The target was a lipocalin-like domain-containing protein.

Target sequence: MKRLYYCLFASFSILLFLSCGGEDEPSPSKSKEQLALEKLTGEGTQTWIVGAEGSVTHKGQNATSDFIDFEITFSSSNDNKAYTTSNSNLLFDESGTWSFEGSNFDKIMLSGSQPAAREEIPFSGQGSNLRLEFNVPSPVAGRVSALAGDYVFMLKKK

Starting minibinder sequence: DFEYLKRFLQGEIESSPEAYERFFLQLKKYYSRLRRRIKRLKKKGKVTEEMLEAFEILKEMMNILLDYDAEEANEILIKRFGGASELIFRAMTQ

Predicted structure:
């Protein structure tokens, strides 16, 4: 029988589950998926901001002033992966769902209809830092393309 | 300035791909500026219905330009929002 393991910081030998004929289990290591989930969502919900220390580039040029108040929040509860954003100048939807893309748990995809929606978004970063990078494809000929191109968001924990 | 917005919505700007892109960028500037103004005035309880209306109009115009061929979008914008420049100007300056 597999168990969900959480190491406590003190000595922890009782936890979420005990059983008849119990088994001697080492402290579990977290899966790559669990580590990625905790990176994005913290303890269930985590907001990331540009703020004073973050930055944005668009087509390789500094675009931070356009996004200085940008926020993105990732949440996960009962397998429901939700996101919200604010102050993206319509680059992102205000809310939707997110999912991991691929098998390495280093890319996400957002539901929705705004330019960043349904684009593959590699993410990385250590500690309080989160880097998001993605490309908004050029639209079909005849549509406005001002939001198209490569983006890098360097975000901080709020 | 608001004169470009007014002339565009009155159909007075010659159509070109460059004109549509410039117009979108101007709408984005107004949208961002009005958003910041609403945030500041909300703390003081001074946000008006006119400001909220102008904000939604700016959002709708930007979405129309994103969602339609630029020439078709322009026809929609002139028809629906040809008189909106004064409302947006007041919302930005009051």
């Amino acid at each position: 029988m597999k168990r969900l393991y959480y190491c406590l910081f003190a000595s922890f030998s009782i936890l979420l589950f005990l059983s008849c004929g119990g088994e001697d289990e080492p402290s579990p290591s977290k899966s790559k998926e669990q580590l990625a989930l905790e990176k994005l969502t913290g303890e269930g919900t985590q907001t990331w901001i540009v703020g004073a220390e973050g930055s944005v580039t668009h087509k390789g040029q500094n675009a931070t002033s356009d996004f200085i108040d940008f926020e993105i929040t990732f949440s996960s509860s009962n397998d429901n992966k939700a996101y919200t954003t604010s102050n993206s100048n319509l680059l992102f939807d205000e809310s939707g769902t997110w999912s991991f893309e691929g098998s390495n748990f280093d890319k996400i995809m957002l539901s929705g209809s705004q330019p960043a929606a349904r684009e593959e978004i590699p993410f990385s970063g250590q500690g309080s830092n989160l880097r998001l990078e993605f490309n908004v494809p050029s639209p079909v000929a005849g549509r406005v393309s001002a939001l198209a191109g490569d983006y890098v968001f360097m975000l901080k924990k709020k | 300035d608001f004169e470009y917005l007014k002339r565009f919505l009155q159909g007075e700007i010659e159509s070109s791909p460059e004109a549509y892109e410039r117009f979108f960028l101007q709408l984005k500037k107004y949208y961002s500026r009005l958003r910041r103004r609403i945030k500041r005035l909300k703390k003081k309880g001074k946000v008006t219905e006119e400001m909220l209306e102008a904000f939604e109009i700016l959002k709708e115009m930007m979405n129309i330009l994103l969602d339609y061929d630029a020439e078709e979008a322009n026809e929609i914008l002139i028809k629906r929002f040809g008189g909106a420049s004064e409302l947006i100007f007041r919302a930005m300056t009051q």

No binding measurements were used here; every structure and every effect is a computed prediction.

The binder mutation R35V lowered predicted affinity relative to the starting design. On helix 2, R35 had formed a salt bridge with target D69 and both packed against and hydrogen-bonded to target N87. Valine only grazed N87, suggesting that a short, nonpolar side chain could not engage this polar patch. The starting design remained the running best.

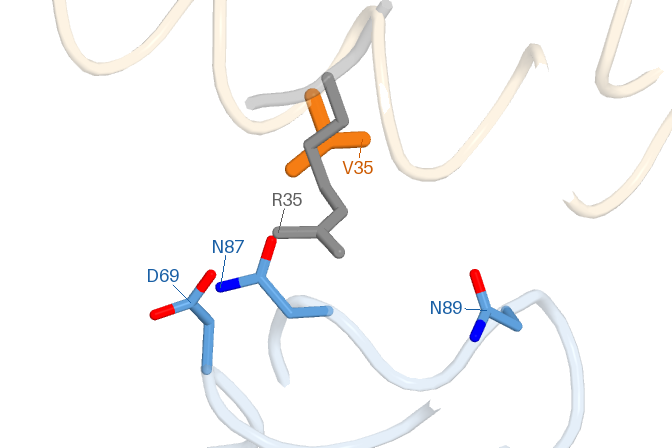
Binder R35V near target D69, N87 and N89, with the old side chain in gray, the new one in orange and target residues in blue. These views use one predicted model apiece and draw its polar contacts as dashes; the text follows the consensus of the predictions, so the two can differ.

With E21Y, also on helix 2, predicted affinity fell sharply. The glutamate had rested against target V144 and S145, hydrogen-bonding to the S145 side chain and the backbone of S145 and A146. Tyrosine could not be placed reliably, but its ring probably could not reproduce the carboxylate's hydrogen bonds.

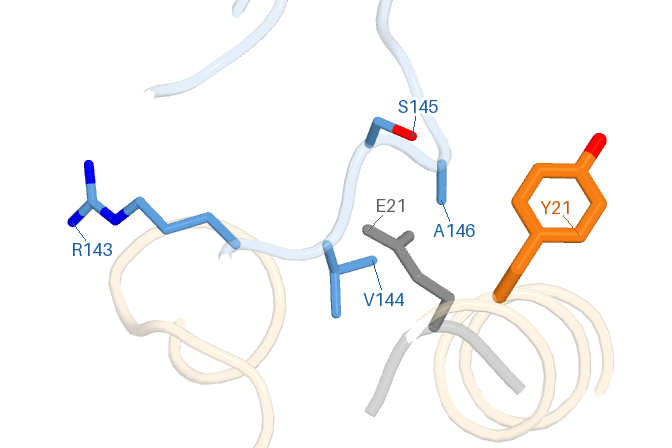
Binder E21Y with target R143, V144, S145 and A146.

The helix 2 pair S32Y and R36N was predicted to be severely damaging. Y32 packed against target D66 and N89 and hydrogen-bonded to N89, which serine had only brushed, while N36 lost the arginine's marginal contact with target S65 and D69. Binder R35 gained a hydrogen bond to N89 but lost its salt bridge, and binder L25 and K28 stopped packing against target A146 and N89, respectively. The bulky ring may have displaced its neighbors, although neither mutation was tested alone.

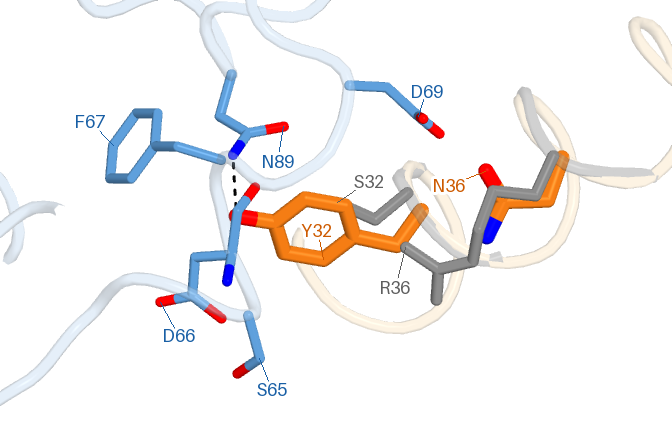
Binder S32Y and R36N with target S65, D66, F67, D69 and N89.

Predicted affinity fell with L25Y. The leucine, on helix 2, had packed against target A146, whereas tyrosine found no stable contact. A compact aliphatic group appeared to suit this small nonpolar surface better.

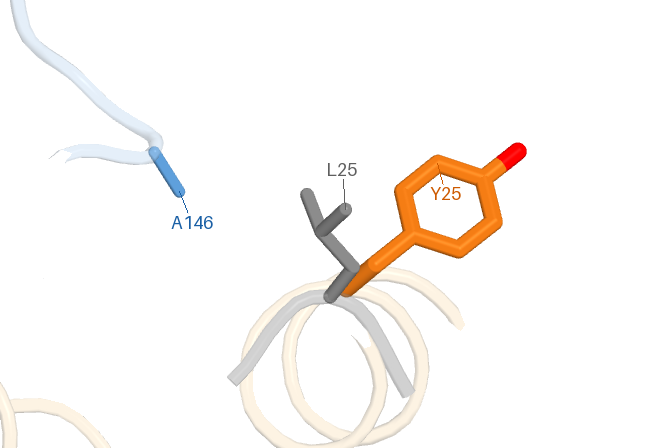
Binder L25Y with target A146.

N63Q, on helix 3, raised predicted affinity and became the running best. Glutamine kept the hydrogen bond to target Q114 and added packing against target L90, plausibly through its extra methylene group. Binder M62 and L66 also gained contacts with target N89 and L90, respectively, although binder R35 lost its hydrogen bond to target N87.

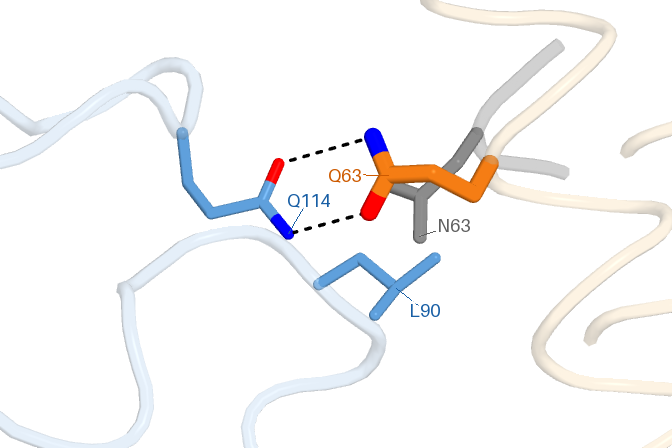
Binder N63Q with target L90 and Q114.

Together, Y20N on helix 2 and F55Y on helix 3 were predicted to be advantageous, and both joined N63Q in the running best. Position 20 only skimmed target V144 before and after, and position 55 had no lasting target contact with either ring. The contacts did not explain the gain, and neither mutation could be credited separately.

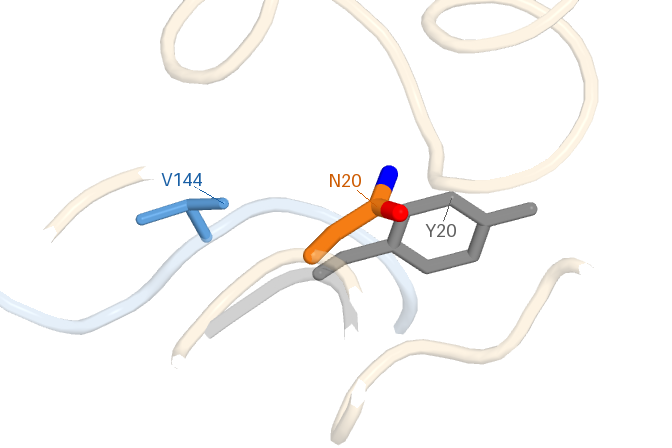
Binder Y20N with target V144.

R36H left predicted affinity about level and was not kept. Histidine turned a glancing contact with target D69 into a hydrogen bond, which may have been worth little in competition with water.

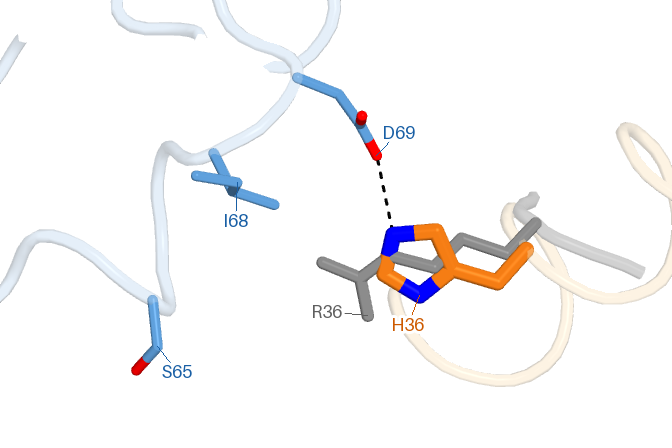
Binder R36H with target S65, I68 and D69.

K28L, on helix 2, was predicted to be tolerated, leaving the running best in place. Leucine preserved the packing against target N89 but gave up the salt bridge to target D66, implying that this charge pair contributed little overall.

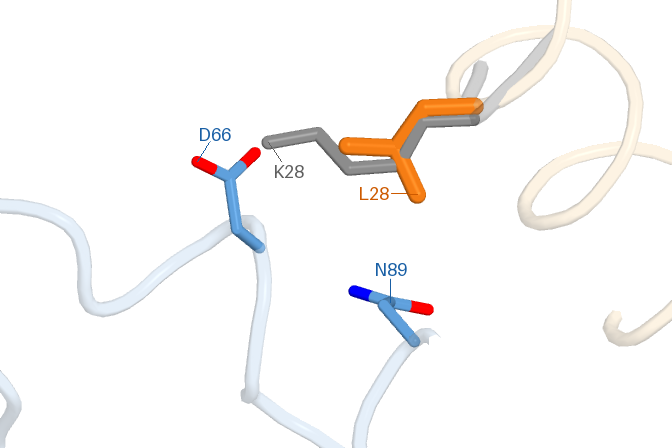
Binder K28L with target D66 and N89.

Predicted affinity rose with S32I, which was added to the running best. Where serine had scarcely reached target N89, isoleucine packed against both N89 and target D66. This apparently outweighed the loss of the salt bridge between binder R35 and target D69. A medium-sized branched side chain may fit here better than tyrosine, though the earlier tyrosine variant also carried R36N.

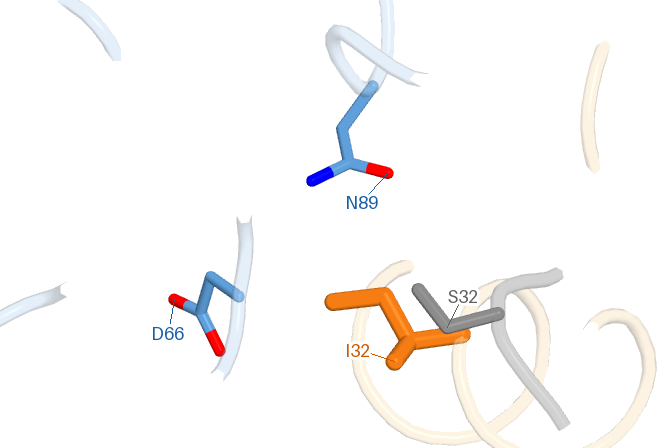
Binder S32I with target D66 and N89.

Combining K28A with the loop mutation Y68G made little difference to predicted affinity, and neither was retained. Alanine lost the contacts with target D66 and N89, while position 68 stayed at the fringe of target G142 and R143. Other packing shifted, perhaps with offsetting effects: binder P17 replaced binder D69 against G142, binder E21 moved from target V144 to A146, and binder Q63 left target L90.

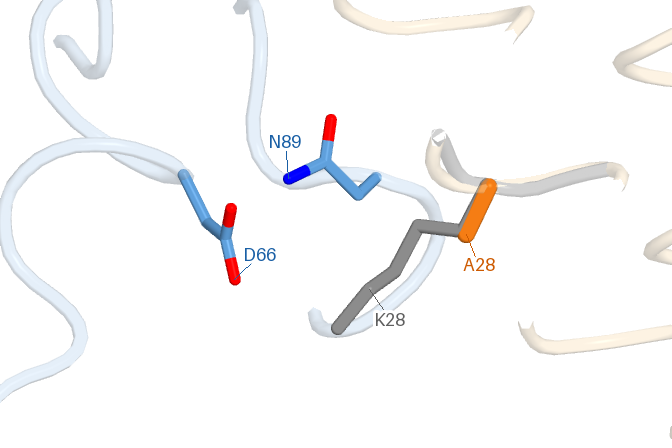
Binder K28A with target D66 and N89.

A variant carrying R36H and Y68G was predicted to be tolerated but did not displace the running best. Histidine again hydrogen-bonded to target D69, and glycine, like tyrosine, hardly met target G142 and R143. Binder P17 again took over from binder D69 against G142, suggesting that the exchange accompanied the more flexible glycine loop.

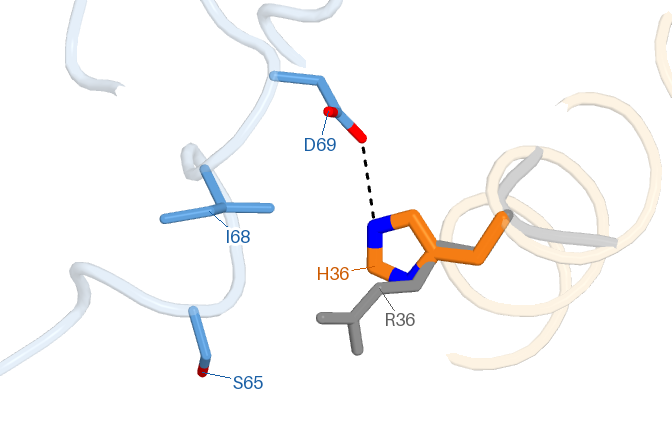
Binder R36H with target S65, I68 and D69.

Predicted affinity held roughly steady with K28L plus the binder loop mutation D69S, and the pair was not carried forward. Leucine kept the contact with target N89 without the salt bridge to target D66. Serine only brushed target G142 and R143, where aspartate had packed against G142. Neither lost interaction seemed essential.

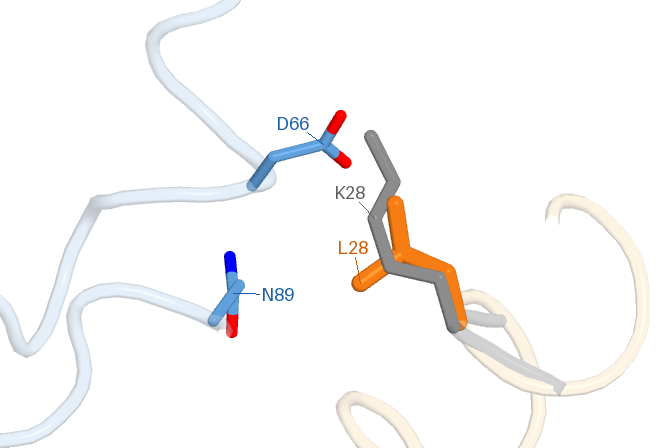
Binder K28L with target D66 and N89.

L66F, on helix 3, was predicted to be damaging. Leucine had packed against target L90 and L147; phenylalanine kept L147 but exchanged L90 for target P115. Binder E21 and L65 also lost their packing against target V144, although E21 gained target A146. The larger ring probably disturbed the fit across this hydrophobic patch.

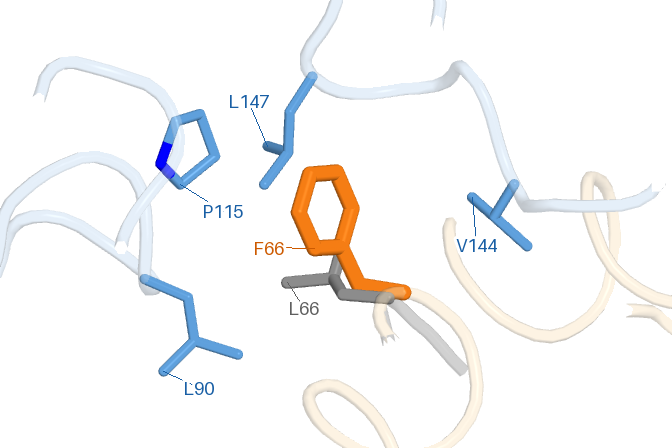
Binder L66F with target L90, P115, V144 and L147.

Y68F produced no appreciable change in predicted affinity and was not adopted. Both rings made only marginal contact with target G142 and R143, so the hydroxyl group appeared to have little role at the interface.

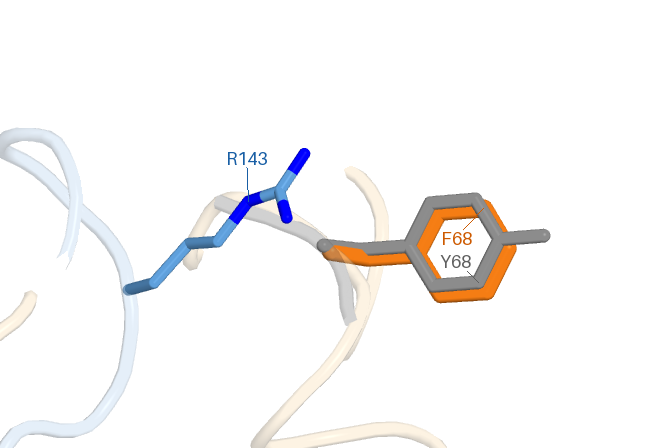
Binder Y68F with target R143.

K28M was predicted to be tolerated, with no change to the running best. Methionine lost the salt bridge to target D66 but still packed against target N89, which binder M62 now also contacted. Alongside the leucine and alanine variants, this pointed to a permissive position.

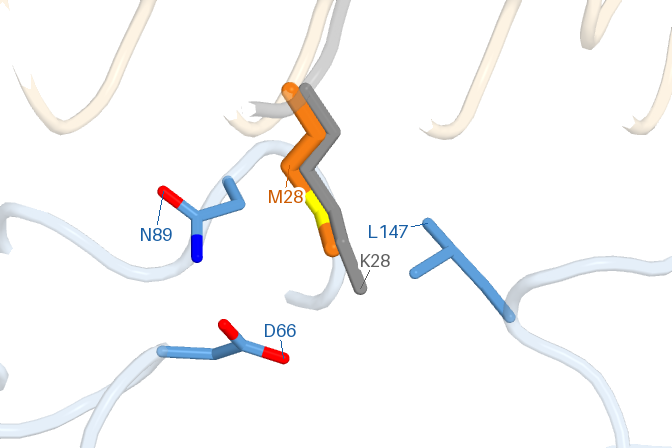
Binder K28M with target D66, N89 and L147.

With M62V, on helix 3, predicted affinity fell. Valine retained the packing against target L90, but three other binder residues lost interactions: K28 its packing with target N89, R35 its hydrogen bond to target N87, and Q63 its packing with L90. The longer methionine may have supported the surrounding interface in a way that a short, β-branched residue could not.

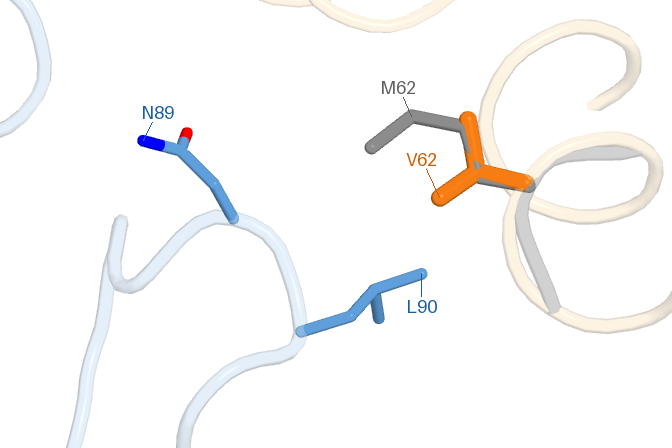
Binder M62V with target N89 and L90.

The helix 2 mutation Y31E was predicted to be damaging. Both side chains only grazed target N89, so their direct contacts offered little explanation. Binder R35 regained its salt bridge with target D69, while binder K59 lost its packing against target L90. The ring may have helped position neighboring side chains, or the added negative charge may have suited this acidic surface poorly.

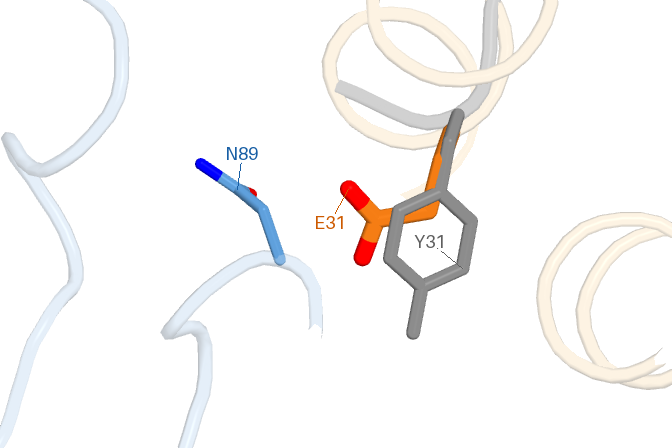
Binder Y31E with target N89.

N74V, on helix 4, left predicted affinity essentially unchanged and was not kept. Neither asparagine nor valine made a persistent contact with the target, consistent with a position outside the interface.

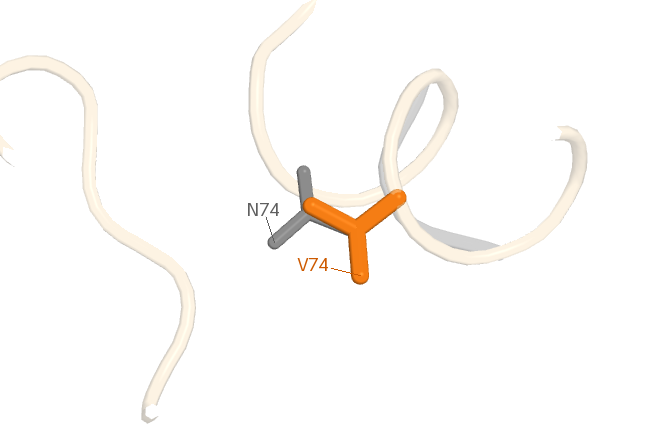
Binder N74V, with no target residue close enough to be drawn.

The best design overall carried Y20N, S32I, F55Y and N63Q. Its predicted affinity was far above that of the starting design, and its interface was modelled with confidence.

Final minibinder sequence: DFEYLKRFLQGEIESSPEANERFFLQLKKYYIRLRRRIKRLKKKGKVTEEMLEAYEILKEMMQILLDYDAEEANEILIKRFGGASELIFRAMTQ

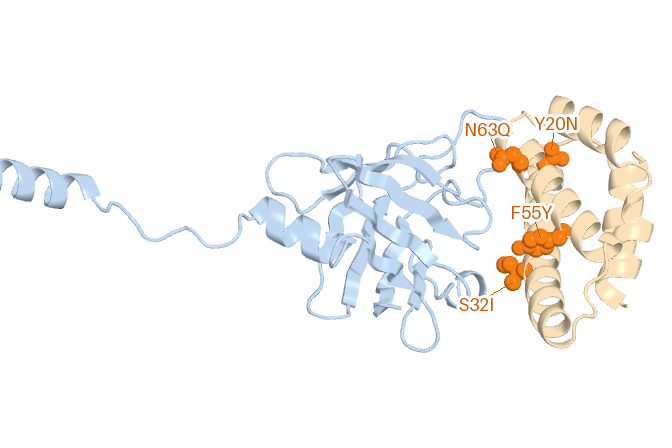
The final complex, with the target in pale blue, the binder in pale orange and the side chains that differ from the start as orange spheres.

The predictions favored a binder that set helices 2 and 3 against a target surface made mostly of loops. For the target loop spanning G142 to L147, they favored glutamate at binder position 21, hydrogen-bonding to S145 and A146, and leucines at positions 25 and 66. Binder F24 and L65 added hydrophobic packing, and the backbones of binder D67 and A70 hydrogen-bonded to target R143 and G142, although these four positions were not varied. Around target L90, methionine was preferred at binder position 62 and glutamine at 63, where it also reached target Q114. Near target D66, N87 and N89, the preferences were isoleucine at binder position 32, tyrosine at 31 and the long, polar arginine at 35. Binder K39 and K59, also unvaried, formed salt bridges with target D69 and E94 in the final model. Binder N20 and Y55 were favored as a pair, for no reason evident in the contacts.

Binder positions 28, 68, 69 and 74 accepted the substitutions tried, and position 36 accepted histidine, all without predicted gain. The predictions argued against aromatic rings at positions 21, 25 and 66, valine at 35 or 62, glutamate at 31, and the combination of S32Y with R36N. At the interface, they favored modest increases in side-chain size that added packing while preserving most neighboring contacts.